Antibody Fv design against a Streptomyces PPOX class F420-dependent oxidoreductase

Target, whose residues appear without a chain label: MPSNDARTEVLALLGDHGRGGVLTLKKDGRPQVSTVDFAHDPATGRVRFSTTQDRAKVRNLRRDPRISLYVSRPDGGAYGVYEGTASLTPVAAAPDDASVEELVDLYRAVRGEHPDWDEYRRVMVEDGRLVVSFTIGHVYGWGGV

Starting Fv, numbered sequentially within VH and VL: VH: EVQLVESGGGLVQPGGSLRLSCAASGFIFKTYEMHWVRQAPGKGLEWVGLILVPINVSIYDPKFQDRATISADNSKNTAYLQMNSLRAEDTAVYYCARGTGAGLDYWGQGTLVTVSS VL: DIQMTQSPSSLSASVGDRVTITCRASRDIRRSLNWYQQKPGKAPKVLIYYADSLEEGVPSRFSGSGSGTDYTLTISSLQPEDFATYYCLQSFDFLLTFGQGTKVEIK

Every structure, gain, loss and neutral effect here is a computational estimate, not a measurement.

1. Where VH lysine 30 goes to tyrosine, VH leucine 52 to serine, VH threonine 100 to isoleucine and VL serine 32 to glycine, predicted affinity falls steeply. In the starting design these residues touch Trp142, Tyr70, the Pro74–Gly76 loop and Arg19, respectively. The candidate has no reliable pose, so we cannot trace the damage, and the starting design remains the incumbent.

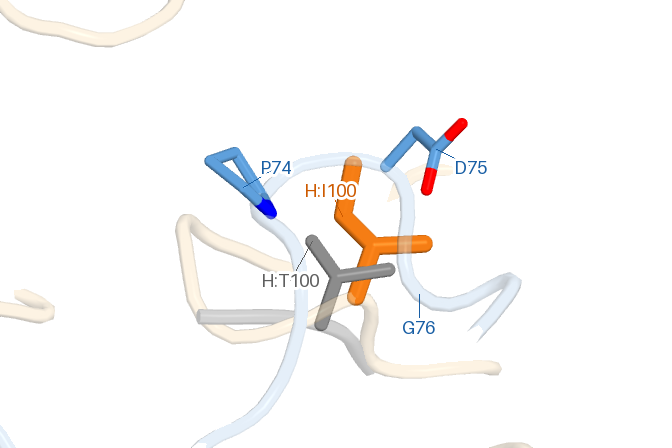
VH threonine 100 to isoleucine, overlaid on the earlier pose by Pro74, Asp75 and Gly76, with the old side chain gray, the new orange and the target blue. Throughout, dashed lines are the polar contacts of just the one model drawn; only those that persist from model to model count as bonds in the text.

2. The predicted outcome for VH lysine 30 to tyrosine with VH threonine 100 to tyrosine is a loss against the incumbent. VH Thr100, in CDR-H3, hydrogen-bonds to the Pro74 backbone and lies against Asp75 and Gly76, whereas tyrosine only grazes Ser72 and Pro74. VH Tyr30 hardly reaches Trp142, and VH Thr31 loses its bond to the Gly76 backbone. Neither ring seems to find a useful seat.

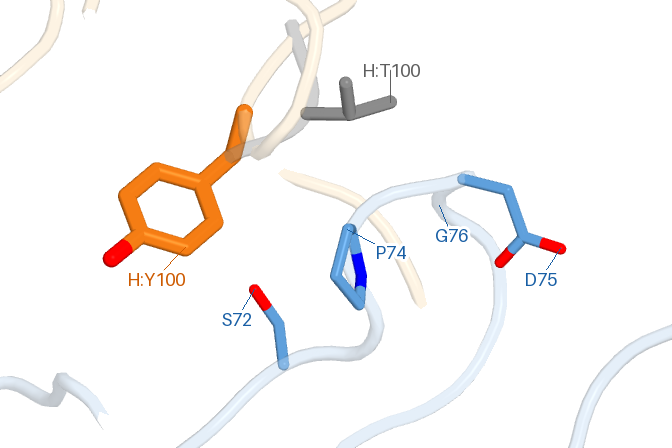
VH threonine 100 to tyrosine, with Ser72, Pro74, Asp75 and Gly76.

3. With VH proline 54 to phenylalanine and VH glycine 101 to serine, the Fv is expected to bind less avidly. The CDR-H2 proline rests on both Tyr70 and Tyr79, but phenylalanine keeps only Tyr79, and the serine merely brushes Ser72–Pro74. The pose shifts and VH Thr100 leaves Asp75, perhaps because the larger ring cannot fit where proline sits.

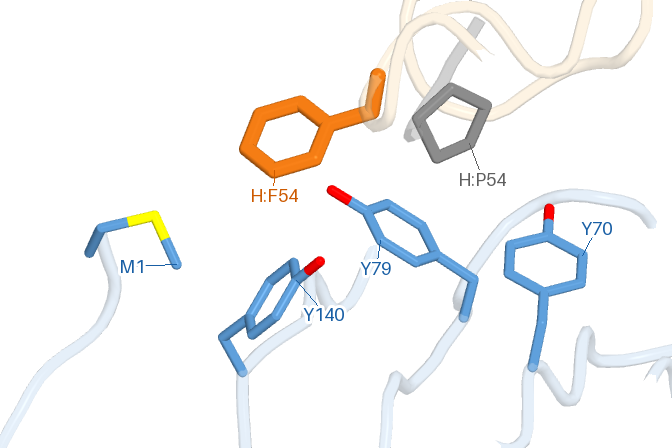
VH proline 54 to phenylalanine, with Tyr70, Tyr79 and Tyr140.

4. VH threonine 31 to proline with VH glycine 101 to glutamine is predicted to bind more tightly, and becomes the incumbent. The CDR-H1 proline gives up the Gly76 hydrogen bond and the Tyr79 contact, keeps Gly77 and Trp142, and adds Ala78. Glutamine reaches the Arg19 backbone with a hydrogen bond, where glycine contributed little. VH Ile55 also gains Tyr140, while VH Lys30 leaves Trp142. The added reach plausibly helps, though either substitution could be responsible.

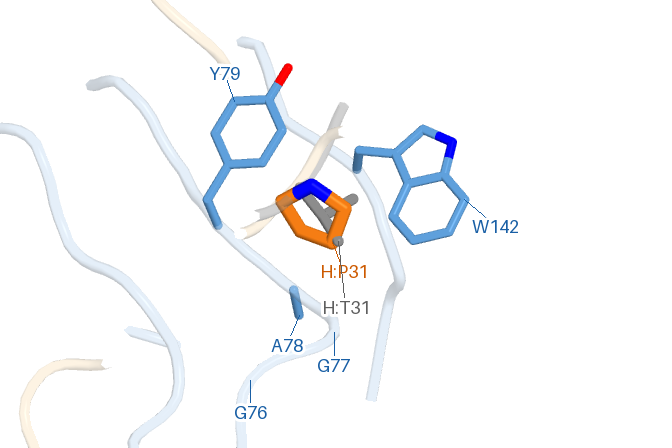
VH threonine 31 to proline, with Gly76–Tyr79 and Trp142.

5. For VH isoleucine 59 to valine, VH glutamine 101 to histidine, VL phenylalanine 92 to isoleucine and VL phenylalanine 94 to lysine, predicted binding heads sharply downward. No dependable pose emerges. The incumbent uses these residues to hold Val33, Arg19 and Thr35, with VL Phe94 covering Gly21, Val33 and Tyr70. Lysine seems ill suited to that largely nonpolar patch, but it is only one suspect among four.

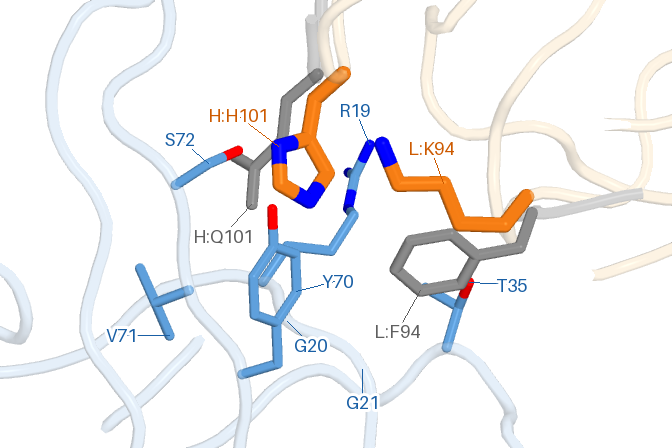
VL phenylalanine 94 to lysine and VH glutamine 101 to histidine, overlaid on the earlier pose by Arg19–Gly21, Thr35 and Tyr70–Ser72.

6. Where VL arginine 30 goes to histidine and VL phenylalanine 94 to leucine, computed affinity drops a long way. Histidine avoids the arginine's like-charge encounters with Arg19 and Arg111 and hydrogen-bonds to Arg111, but forfeits a salt bridge to Asp37. Leucine, in CDR-L3, keeps Val33 and makes a backbone bond to Thr35, yet loses Gly21 and Tyr70. A flat ring may be needed to cover the surface that a glycine leaves open.

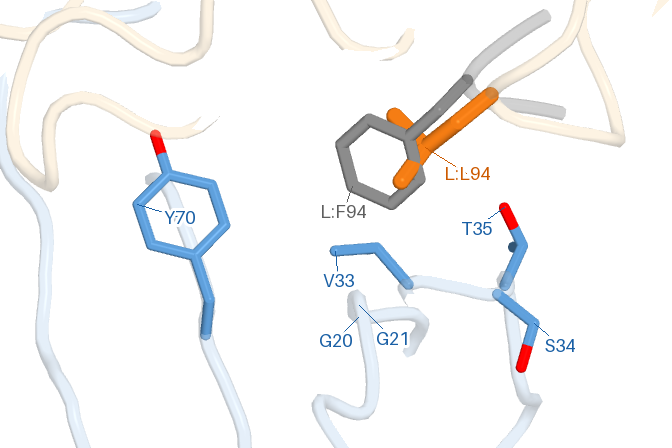
VL phenylalanine 94 to leucine, with Gly20, Gly21, Val33–Thr35 and Tyr70.

7. The predicted result of VH threonine 100 to isoleucine with VL phenylalanine 92 to tyrosine is a gain, giving a new incumbent. Tyrosine stays on Arg19, trades a backbone bond to Thr35 for packing there, and hydrogen-bonds to Asp37, a natural partner for its hydroxyl. Isoleucine touches Asp75, though not Gly76. Elsewhere, VH Gln101 forms a main-chain bond with Pro74 and VL Asp28 a salt bridge with Arg111, while VH Ile55 leaves Tyr140. The credit cannot be divided, but VH Ile100, also present in candidate 1, is evidently acceptable here.

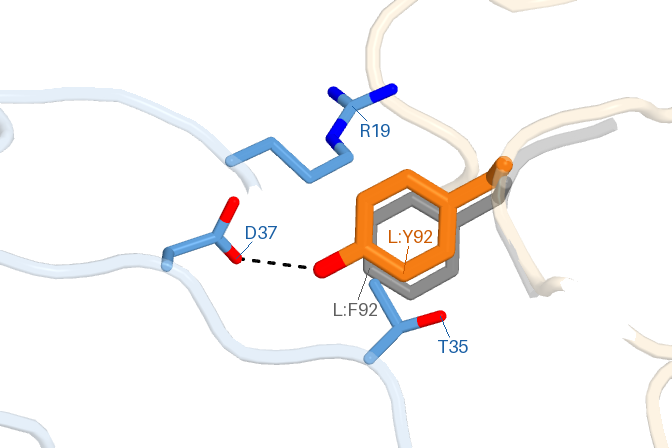
VL phenylalanine 92 to tyrosine, with Arg19, Thr35 and Asp37.

8. With VH tyrosine 32 to asparagine and VH glutamine 101 to glutamate, the Fv is expected to bind far less avidly. The model cannot settle on a pose. The first substitution removes a ring lying over Gly76 and Gly77; the second puts negative charge against Pro74, next to Asp75. Either could be costly.

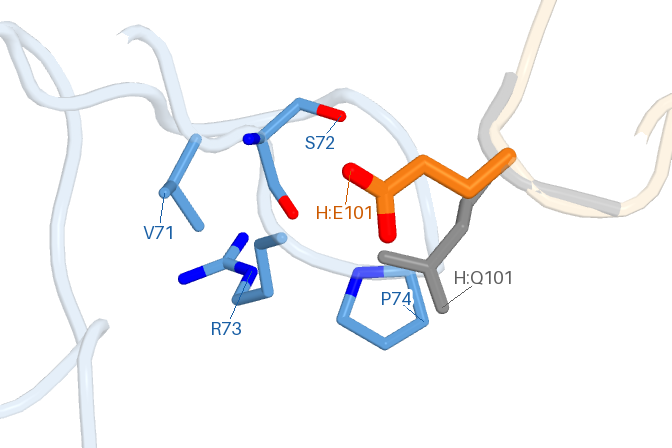
VH glutamine 101 to glutamate, overlaid on the earlier pose by Val71–Pro74.

9. VH tyrosine 32 to phenylalanine with VL tyrosine 92 to serine is probably indistinguishable from the incumbent in predicted binding, so the incumbent stays. Phenylalanine covers Gly76 and Gly77 as before, suggesting the hydroxyl is dispensable. Serine loses Asp37 and scarcely touches Arg19 or Thr35. The VL Asp28 salt bridge also goes, and VL Phe94 exchanges Tyr70 for Ser34. The contacts do not explain why these losses cost so little.

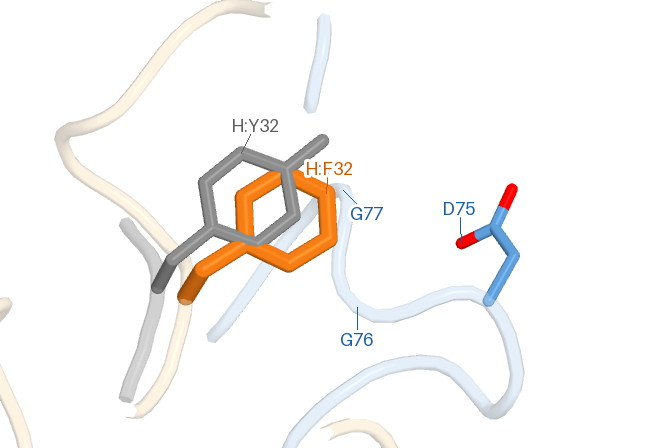
VH tyrosine 32 to phenylalanine, with Asp75–Gly77.

10. For VH tyrosine 32 to asparagine with VL tyrosine 92 to serine, the predicted direction is steeply downward. This differs from candidate 9 only at VH 32, which isolates asparagine against phenylalanine. Asparagine only grazes Gly76, while VH Ile100 loses Asp75 and VH Gln101 its Pro74 bond. VL Ser92 again contributes little. I infer that a ring on the two glycines also steadies CDR-H3 against this loop.

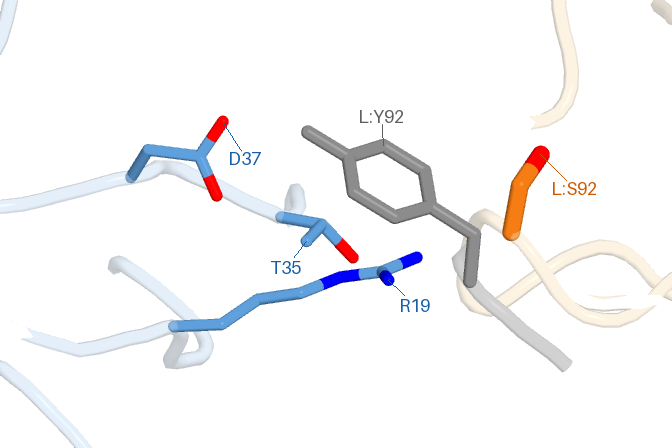
VL tyrosine 92 to serine, with Arg19, Thr35 and Asp37.

11. Where VH proline 31 goes to isoleucine, VH alanine 102 to tyrosine, VL serine 32 to aspartate and VL leucine 95 to glutamine, predicted affinity climbs, and all four enter the incumbent. Isoleucine adds Tyr79 to Gly77 and Trp142, a hydrophobic side chain meeting two aromatics. Where alanine hardly met Pro74, tyrosine lies on Pro74 and Asp75 and bonds to Pro74 main chain to main chain. VL Asp32 loses serine's bond to Arg19, and neither new VL residue makes a lasting contact. The VH pair is the likelier source of the gain.

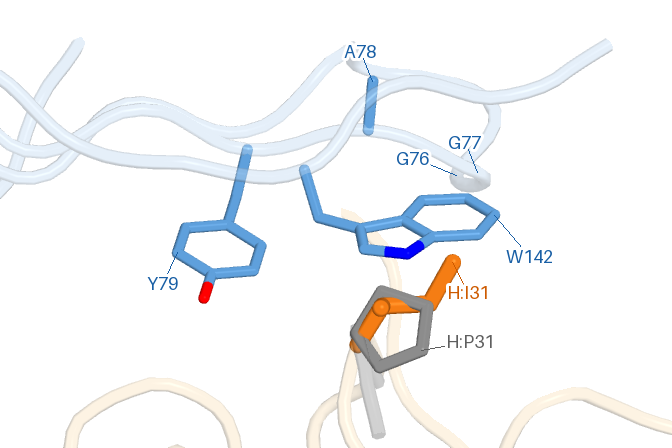
VH proline 31 to isoleucine, with Gly76–Tyr79 and Trp142.

12. The computed outcome for VH isoleucine 28 to threonine with VH leucine 52 to glycine is a heavy loss. There is no trustworthy pose to inspect. VH Ile28 rests on Trp142, and threonine offers less hydrophobic surface. VH Leu52 now scarcely meets Tyr70, but it may support the shape of CDR-H2; candidate 1 also shrinks it and fares similarly, though neither isolates it.

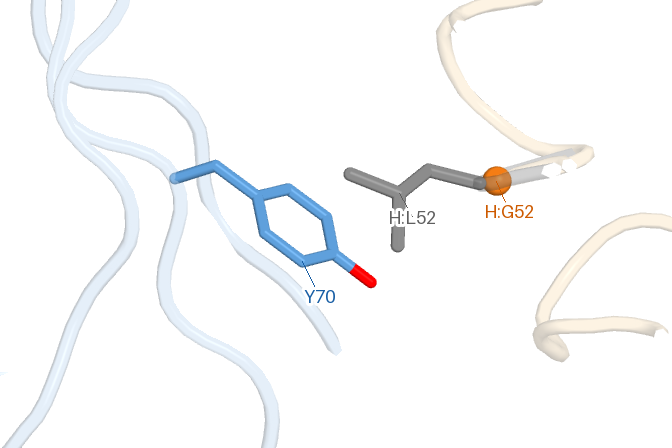
VH leucine 52 to glycine, overlaid on the earlier pose by Tyr70.

13. With VH isoleucine 55 to leucine, VH isoleucine 100 to leucine, VH tyrosine 102 to serine and VL aspartate 93 to glutamate, the model expects less avid binding. VH Leu55 keeps Leu23 and Tyr70 and adds Val81, and VL Glu93 still bonds to Thr35, through that residue's backbone. The likelier trouble is CDR-H3: VH Leu100 moves from Asp75 and Gly76 to Pro74, VH Ser102 holds nothing, and both main-chain bonds to Pro74 disappear.

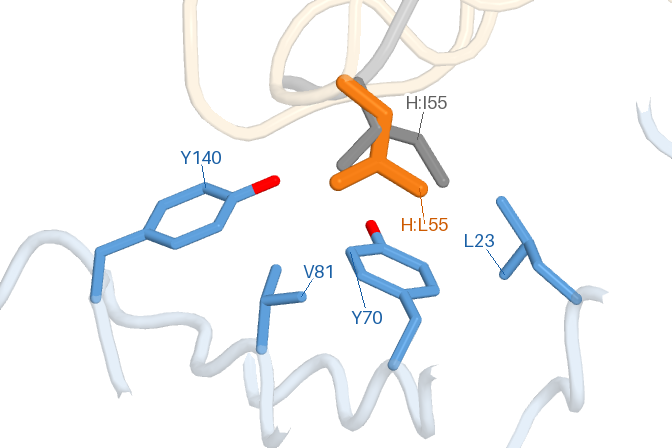
VH isoleucine 55 to leucine, with Leu23, Tyr70, Val81 and Tyr140.

14. VL arginine 30 to glutamine with VL tyrosine 92 to lysine is predicted to bind about as well as the incumbent, which is retained. Glutamine rests on Arg111 without repulsion but surrenders the Asp37 salt bridge. Lysine takes over that bridge while losing tyrosine's hold on Arg19 and Thr35, and VH Glu33 pairs with Arg19. These exchanges seem to cancel. Since VL Arg30 is replaceable here, suspicion in candidate 6 leans toward the loss of VL Phe94.

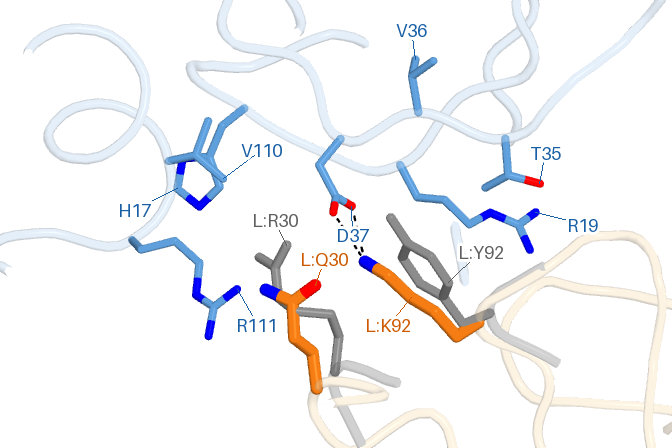
VL tyrosine 92 to lysine and VL arginine 30 to glutamine, with Arg19, Thr35, Asp37 and Arg111.

The best design is candidate 11, which has a confidently modelled interface and is predicted to bind far better than the start: VH: EVQLVESGGGLVQPGGSLRLSCAASGFIFKIYEMHWVRQAPGKGLEWVGLILVPINVSIYDPKFQDRATISADNSKNTAYLQMNSLRAEDTAVYYCARGIQYGLDYWGQGTLVTVSS VL: DIQMTQSPSSLSASVGDRVTITCRASRDIRRDLNWYQQKPGKAPKVLIYYADSLEEGVPSRFSGSGSGTDYTLTISSLQPEDFATYYCLQSYDFQLTFGQGTKVEIK

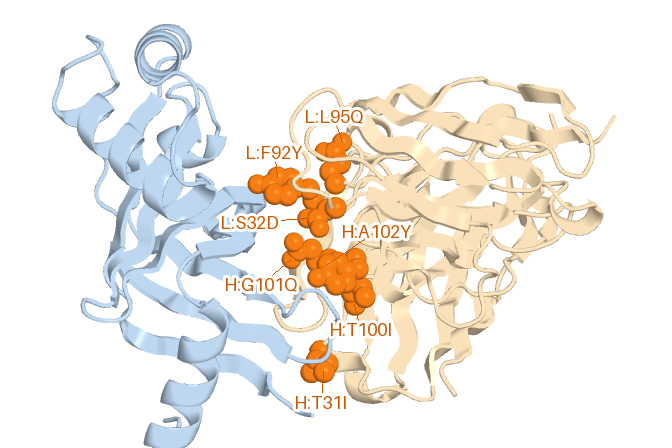
The final complex, with the target pale blue, the Fv pale orange and side chains that differ from the start as orange spheres.

The predictions favor a close hold on the target's Pro74–Gly77 loop. The clearest preference is an aromatic ring at VH 32, over the glycines. Beside it, the favored CDR-H3 has VH Ile100 on Asp75 and Gly76, with VH Gln101 and VH Tyr102 bonding to the Pro74 backbone.

On the neighboring strands, the models favor nonpolar side chains: isoleucines at VH 28 and 31 on Trp142, compact VH Pro54 on Tyr70 and Tyr79, aliphatic residues at VH 55, 57 and 59 across Leu23, Pro31 and Val33, and VL Phe94 over Gly21 and Tyr70. The polar edge appears more forgiving. VL Asp93 bonds to Thr35, VL Asp28 pairs with Arg111, and VL Arg30 and VL Tyr92 engage Asp37, but the last two can be replaced together at little predicted cost.

The predictions argue most directly against asparagine at VH 32. On evidence from combined substitutions only, they also discourage bulky rings at VH 54 or 100, shrinking VH Leu52 or VH Tyr102, and giving up the ring at VL 94.